# A nanobody against a fungal N-terminal domain: review of the interface

## The starting design and how it sat

The target was a fungal N-terminal domain-containing protein from Leotiomycetes, possibly a single domain of the full protein. The binder was a 112-residue nanobody, numbered sequentially along its chain rather than by an antibody scheme. Nothing was measured in the lab: every structure and outcome came from a prediction model.

Target sequence: MAELGVAGSAVGIISLGIQACQGLMQYYGSWKDAPRDVAQMCKSVRNLEETLKVLKVTIKDKGVATQAETGVQNSIDACSVSIDELQGELIRVREVKGDSIWSKVHGQGRRLLYPFRESTLLKLKGIVAEIRENLSLAVDVLHL

Starting design: EVQLVESGGGLVQAGGSLRLSCVASGITYNVLGMAWYRQPPGNERDWVATILLRRTFYADSVKGRFTVSRDNAKNTLYLQMNSLEPEDTATYYCWDLVDEIWGQGTLVTVSS

Predicted complex (target, then binder):
């Protein structure tokens, strides 16, 4: 019935994930002298973005057989909560306006700000890992 | 091409209510990530609310007064604005997070 809607829904969820990854890298990636844990989190986010982009292109270009389509869609649907959570964290970190404040905050003082708390960075890495786990079926089905 | 058209703006007395609509046309992803922004006269565009797949987020200044919702069948995003204050006077824009496009805006004026 909603054949375009089903494939479009998967593409839409993936696109939200890509946008969240890009937003996070833009927010954190502009920092001079980023701490190692920030850099490691950004690397995980970039790897996720690359995976999502390949998945998006593959779904749009080739489509999938009916049985495989259900498996791919279920895998993407399982990511939807975690992708919402990733977008939610992007919204939260952006509430800390960084352009003038960042030039004034040094060293461990940055760790008091929500975006640079160790707990926030671990949360972001955990969300990324959860998305990657849920993508594994879609990746396998599409032979990526 | 995706286009966003806002409507429902107008003049309302303080304490009143309005419901804004944003209709998405063209090829869309079921409006899965949309936001409302507002631009008060002479000021920068401020974030108001975001609606994702299952969750909504609100700026502190509008929590409890504004509600964002959507109708995926109509590709329409709504903003229900209650208990309006003169500070809510602005041009309201919808924003598509995925396609990164703005609507043209609808003016809301709240009089004292």
């Amino acid at each position: 019935m909603a054949e375009l809607g089903v494939a479009g829904s998967a593409v839409g969820i993936i696109s939200l994930g890509i946008q969240a990854c890009q937003g996070l890298m833009q927010y954190y990636g502009s920092w001079k002298d980023a701490p190692r844990d920030v850099a490691q989190m950004c690397k995980s986010v970039r790897n996720l973005e690359e995976t999502l982009k390949v998945l998006k292109v593959t779904i749009k270009d080739k489509g999938v057989a009916t049985q495989a389509e259900t498996g791919v869609q279920n895998s993407i649907d399982a990511c939807s909560v975690s992708i919402d959570e990733l977008q939610g964290e992007l919204i939260r970190v952006r509430e800390v306006k960084g352009d003038s404040i960042w030039s004034k905050v040094h060293g461990q003082g940055r760790r008091l700000l929500y975006p640079f708390r160790e707990s926030t960075l671990l949360k972001l890495k955990g969300i990324v890992a959860e998305i990657r786990e849920n993508l594994s079926l879609a990746v396998d089905v599409l032979h990526l | 091409e995706v286009q966003l058209v806002e409507s429902g703006g107008g003049l309302v007395q303080a304490g009143g209510s309005l419901r804004l609509s944003c209709v998405a046309s063209g090829i869309t992803y079921n409006v899965l990530g949309m936001a409302w922004y507002r631009q008060p006269p002479g000021n920068e565009r401020d974030w108001v609310a975001t609606i994702l797949l299952r969750r909504t987020f609100y700026a502190d200044s509008v929590k409890g007064r504004f509600t964002v919702s959507r109708d995926n069948a109509k590709n329409t995003l709504y903003l229900q604005m209650n208990s309006l204050e003169p500070e809510d006077t602005a041009t309201y824009y919808c924003w598509d997070l995925v396609d990164e496009i703005w609507g043209q805006g609808t003016l809301v004026t709240v009089s004292s």

The nanobody lay across two helical stretches of the target. On the first, binder L32 (CDR1) rested on target G12, and binder V98 (CDR3) on target S15 and L16. On the second, binder L52 (CDR2) met target D84 and Q87, while binder W47, T50 and F57 gathered around target I91, with F57 also covering target G88.

CDR2 residue L53 bridged the stretches, touching target I13, L16, S80 and D84. Its neighbor R54 hydrogen-bonded to target S80 and lay against target V81. Both also made backbone hydrogen bonds with target D84.

Each variant was built on the running best and compared with it. Replacements always refer to the binder.

## The rim and the CDR2 contacts

The first variant, Y29I with E100L, ranked far worse. Binder Y29 in CDR1 had only grazed target G8 and V11, and binder E100 in CDR3 had grazed target Q19. The variant could not be placed reliably on the target, a result those faint contacts did not explain.

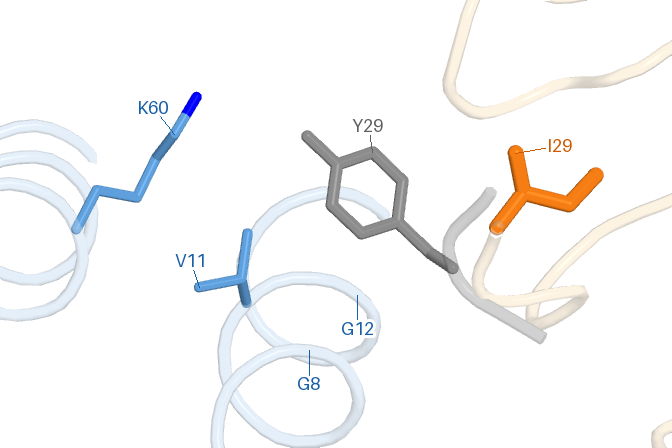
Y29I laid onto the earlier pose near target G8, V11 and G12, with the old side chain gray, the new one orange and target residues blue. The close-ups each come from a single predicted structure, whose polar contacts are dashed; some don't hold up in repeat predictions, and the text doesn't count them.

L32F with L52I was computed to be highly unfavorable and gave no dependable pose. The leucines had rested on target G12 and on target D84 and Q87, respectively. Both replacements stayed hydrophobic, so the added ring or the shifted branch may have fitted poorly.

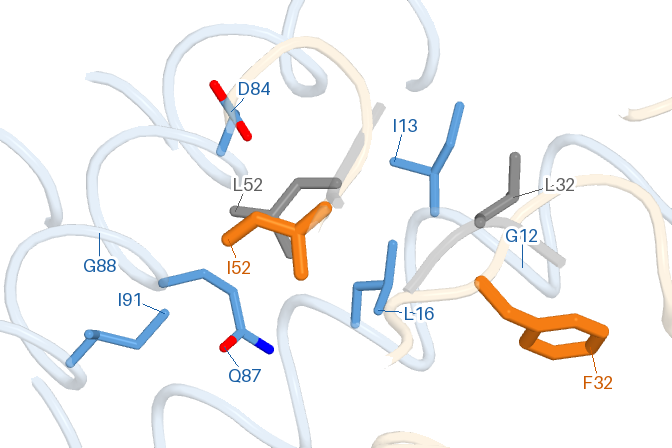
L32F and L52I with target G12, L16, D84 and Q87.

Pairing L53Y with R55H also ranked far worse, leaving the binding mode uncertain. Tyrosine put a large, polar-tipped ring where leucine had fitted against target I13 and L16. Histidine largely removed a CDR2 positive charge that had lightly touched target D84 and E85. Either could have been responsible.

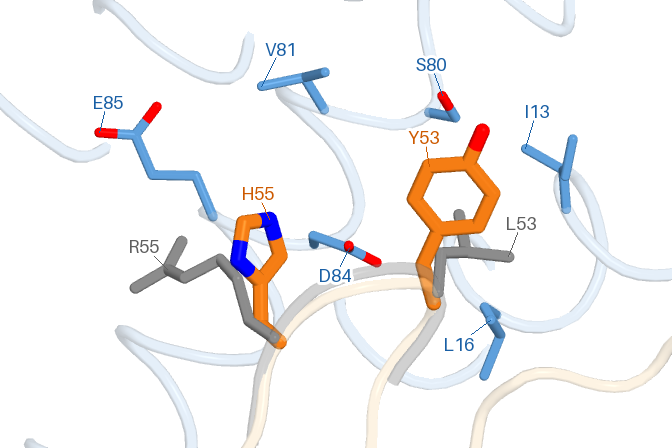
L53Y and R55H laid onto the earlier pose near target I13, L16, D84 and E85.

L97K, in CDR3, ranked better and became the running best. Lysine only brushed target Q19 and Q87, as leucine had, so local contacts did not account for the gain. Elsewhere, framework Y37 gained a hydrogen bond to target E95, framework W47 settled against that same glutamate, and binder R55 added a backbone hydrogen bond with target D84. The replacement may have subtly reseated the nanobody.

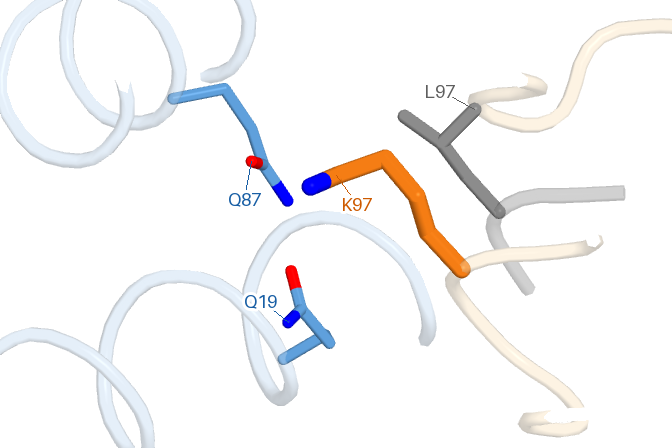
L97K beside target Q19 and Q87.

The combination of L52R, R54G and F57Y was computed to be strongly unfavorable, and no reliable complex emerged. It put a long, charged side chain by target D84 and Q87, removed the one reaching target S80 and V81, and added a hydroxyl to the ring over target G88 and I91. Their effects could not be separated.

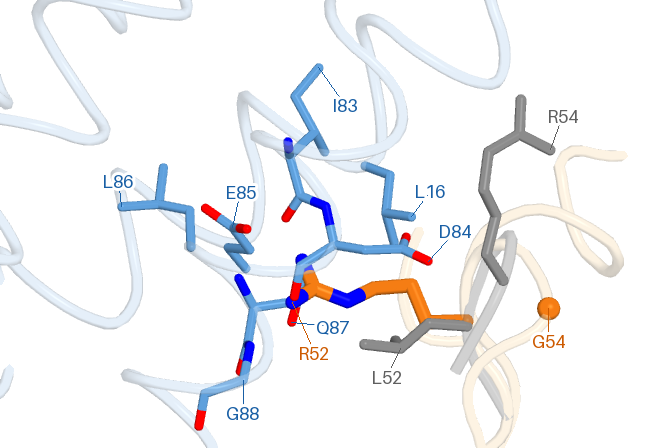
L52R and R54G laid onto the earlier pose near target D84, Q87 and G88.

With L52P and R54K, the design ranked far better, and both were carried forward. Proline kept leucine's contact with target Q87 but not with D84. Lysine gave up arginine's contacts with target S80 and V81 while retaining the backbone bond with D84. Farther away, binder N30 reached target S9, binder Y37 packed against target E95, and binder D46 formed a salt bridge with the target's K97. Proline may have stiffened CDR2 in a suitable shape, though neither replacement was tested alone.

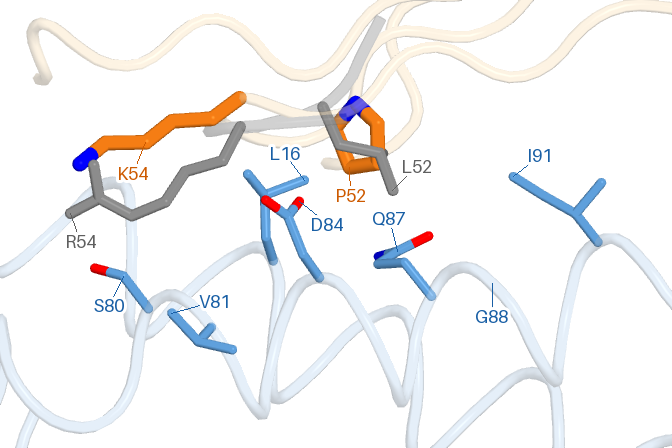
L52P and R54K with target S80, V81, D84 and Q87.

## The surface from target G12 to D84

Y29R with L53D ranked far worse and yielded no trustworthy pose. By then binder Y29 lay against target V11 and G12, and binder L53 also touched target I83. Both replacements put charge on largely nonpolar surfaces, and the aspartate would probably also have been repelled by target D84.

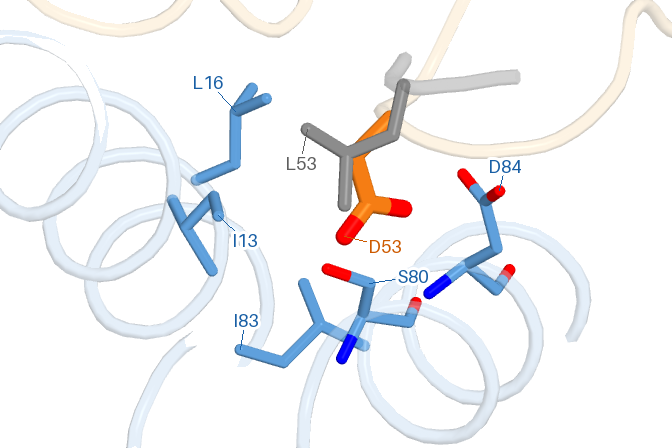
L53D laid onto the earlier pose among target I13, L16, S80, I83 and D84.

A variant carrying N30G, L32I and V98I was computed to be favorable and became the running best. Binder L32 had by this stage lost steady contact, whereas I32 met target G12 and L16. Binder I98 covered target S15 and L16, as valine had. Glycine gave up asparagine's contacts with target L4 and S9, including a hydrogen bond to the S9 backbone. The salt bridge from binder D46 and the packing of binder L53 on target D84 also disappeared. Better nonpolar coverage of target L16 plausibly outweighed these losses, but the credit belonged to the set.

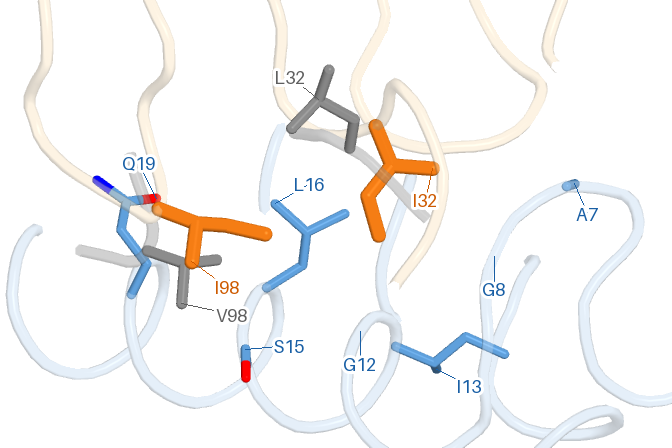
V98I and L32I against target G12, S15 and L16.

P52R, F57L and I98T together ranked far worse, with no credible placement. Arginine replaced the compact proline at target Q87, leucine removed the ring over target G88 and I91, and threonine brought a hydroxyl to target S15 and L16. Several packing sites were disturbed at once, so no single cause stood out.

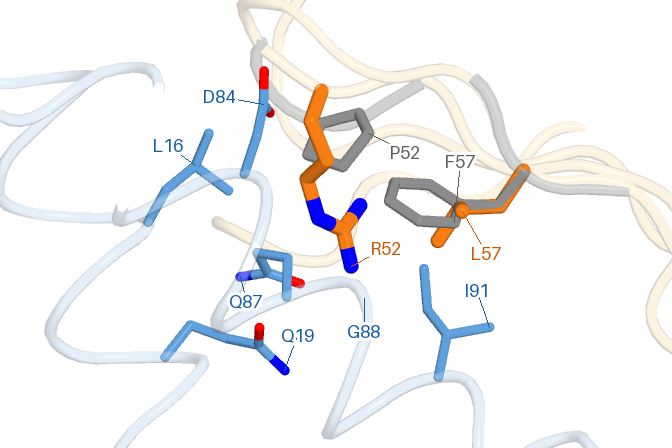
P52R and F57L laid onto the earlier pose near target Q87, G88 and I91.

On its own, L53H ranked worse. Histidine kept the contact with target I13 and the backbone bond with D84, and it hydrogen-bonded to S80, but it lost leucine's packing on target L16, S80 and I83. Binder P52 picked up target L16, while binder Y37 stopped packing on target E95. The new hydrogen bond apparently did not repay the lost nonpolar fit.

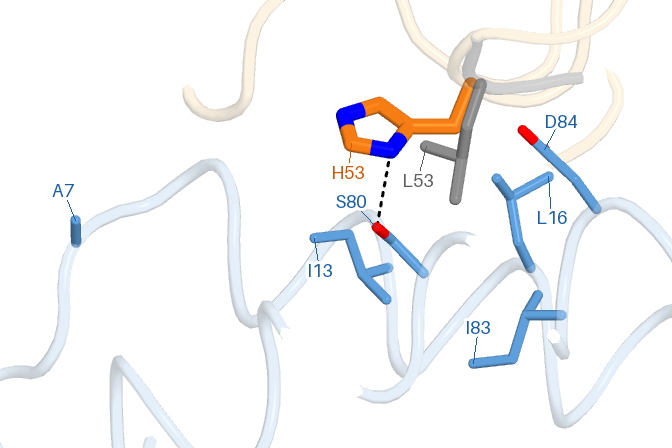
L53H among target I13, L16, S80, I83 and D84.

## The acidic pair and neighboring packing sites

R55K left the ranking essentially unchanged and was not kept. Like arginine in the running best, lysine packed on target D84, made the backbone bond with it and formed a salt bridge with target E85. Binder L53 regained packing on target D84, and binder K97 lost its packing on target Q19. Either long, positive side chain seemed to suit this acidic pair.

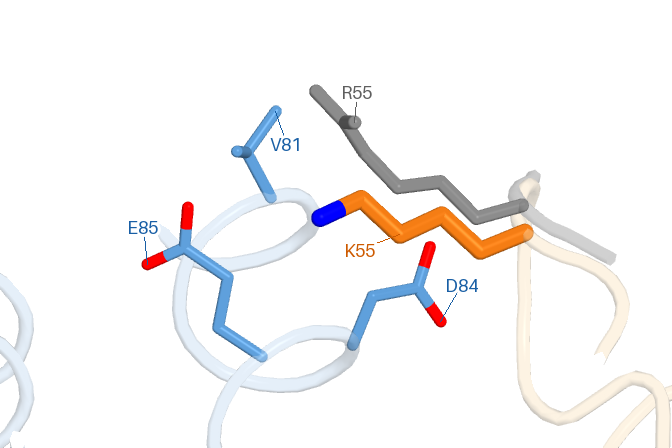
R55K beside target D84 and E85.

Combining I32L, G33L and R55H was computed to be very unfavorable, and the pose became unreliable. The variant changed the side chain on target G12 and L16, added bulk where CDR1 glycine had skimmed target L16, and replaced the salt-bridge partner of target E85. Earlier designs had docked with L32, making crowding at position 33 or lost charge at 55 the likelier causes.

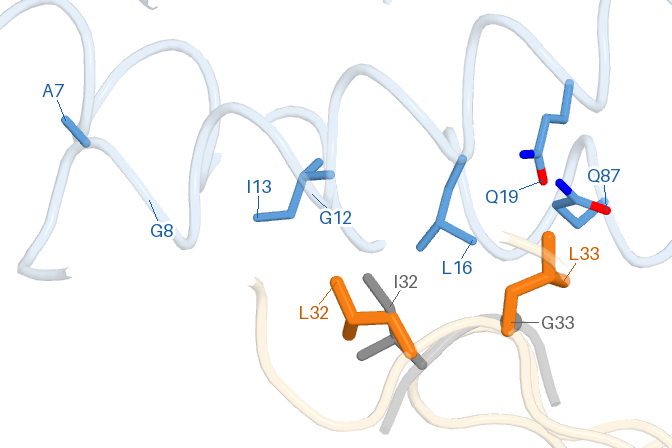
I32L and G33L near target G12, I13 and L16.

L53I with F57L ranked far worse, although a pose remained. Isoleucine reproduced leucine's contacts with target I13, L16, S80, I83 and D84, but binder L57 hardly reached target G88 and I91. Binder Y37 and W47 both lost target E95, and new packing by binder Y29, P52 and K54 on target V11, D84 and S80, respectively, did not compensate. The contacts pointed toward the missing ring, which had suited the flat surface at a glycine, but F57L was not isolated.

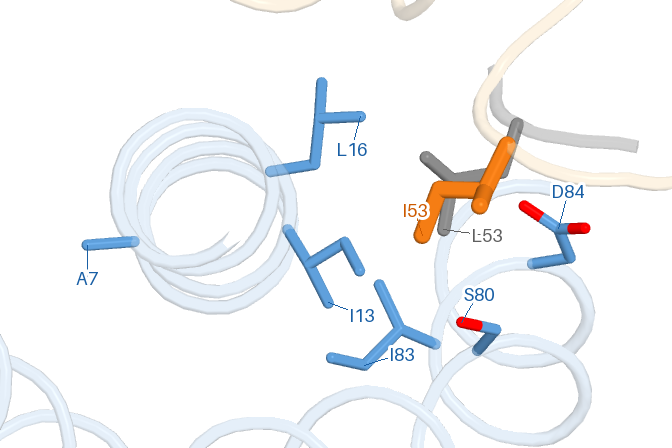
L53I among target I13, L16, S80, I83 and D84.

The variant with P52Y, L53H and R55N ranked far below the running best and could not be positioned with confidence. It put a bulky ring at target Q87, a polar ring by target L16 and I83, and a neutral amide by target E85. L53H alone had kept a pose, so the other replacements probably contributed.

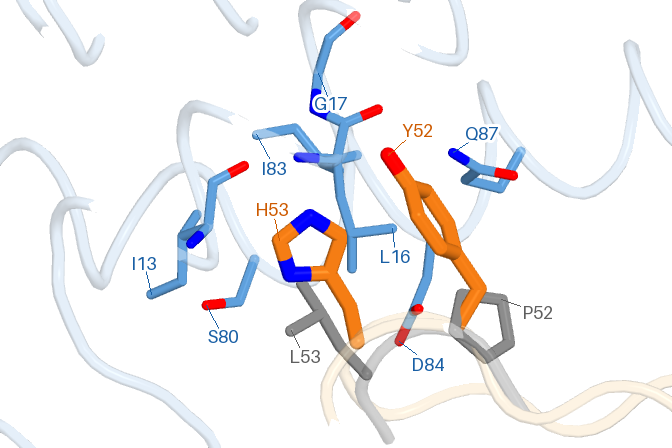
L53H and P52Y laid onto the earlier pose near target L16, I83, D84 and Q87.

## Around target L16

I32R with K54V was computed to be strongly unfavorable. Arginine still touched target G12 but lost L16, a poor partner for a charged group. Valine preserved the backbone bond with target D84 while removing a positive charge near it. Binder L53 regained packing on target D84, but binder Y37 and W47 again lost target E95. Either replacement may have shifted the pose.

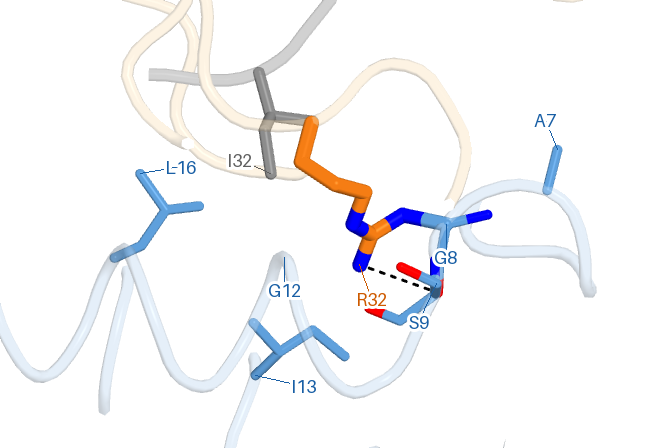
I32R near target G12, I13 and L16.

I98L was computed to be neutral, so isoleucine stayed. Leucine covered target S15 and L16 and extended to Q19, which binder K97 ceased to pack against. Binder Y29 gained contacts with target V11 and S15 and a hydrogen bond to target K56. These extra contacts brought no clear benefit, and either aliphatic shape appeared to serve.

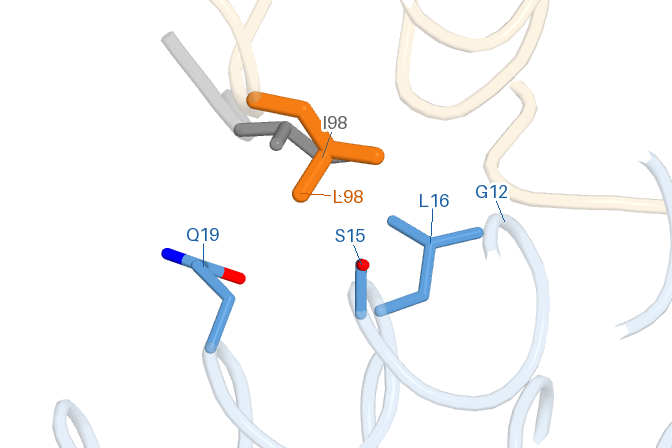
I98L against target S15, L16 and Q19.

G33F with L53F ranked far worse and produced no convincing pose. One ring replaced the glycine skimming target L16, and the other replaced the leucine fitted among target I13, L16, S80 and I83. Overcrowding was a plausible cause, at either site or both.

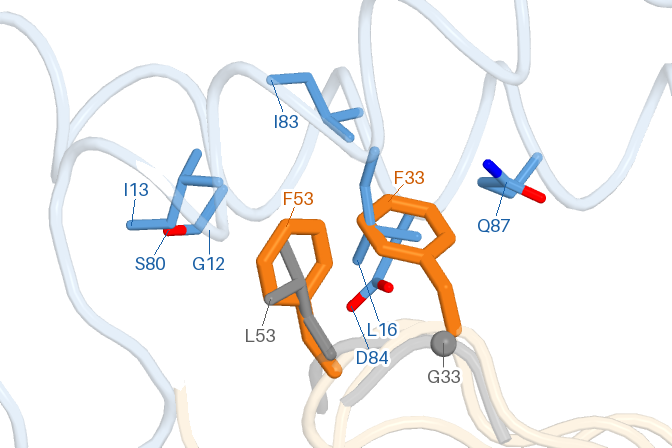
L53F and G33F laid onto the earlier pose near target I13, L16, S80 and I83.

## The resulting design and what the target wants

The best design overall carried N30G, L32I, L52P, R54K, L97K and V98I. It ranked far better than the start, and its interface was predicted with confidence.

Final design: EVQLVESGGGLVQAGGSLRLSCVASGITYGVIGMAWYRQPPGNERDWVATIPLKRTFYADSVKGRFTVSRDNAKNTLYLQMNSLEPEDTATYYCWDKIDEIWGQGTLVTVSS

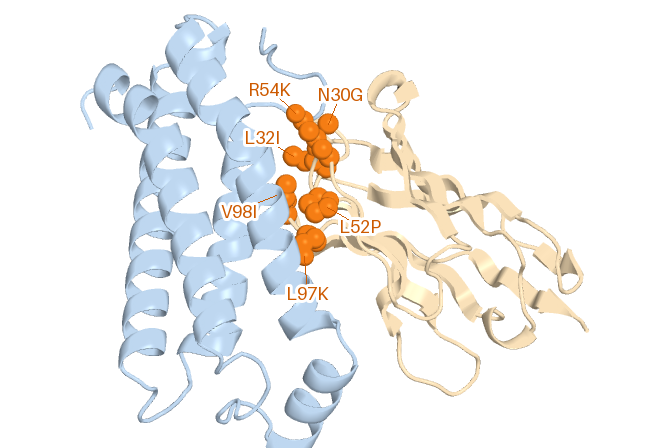
The whole final complex, with the target pale blue, the binder pale orange and side chains that differ from the start as orange spheres.

The predictions favored medium-sized aliphatic side chains around target L16: isoleucine at binder position 32, isoleucine or leucine at 98, and leucine at 53, which also reached target I13, S80 and I83. Binder Y29 added cover over target G12.

At target D84 and E85, they favored backbone hydrogen bonds from binder positions 53 to 55, with arginine or lysine at 55 for the salt bridge. Proline at 52, against target Q87, was favored together with lysine at 54. Binder K97 ended up lying on target Q19 and hydrogen-bonding to target Q87.

Farther along, they favored keeping binder F57 over target G88 and I91, supported by binder T50 and W47. Binder Y37 and W47 held target E95, and variants that weakened this contact ranked worse.

The clearest thing to avoid was trading nonpolar packing for a polar ring at binder position 53. Bulk at 33, large side chains at 52, rings or charge at 32 and 53, and loss of the positive charge at 55 or the phenylalanine at 57 also accompanied poor predictions, though most of that evidence came from combined replacements.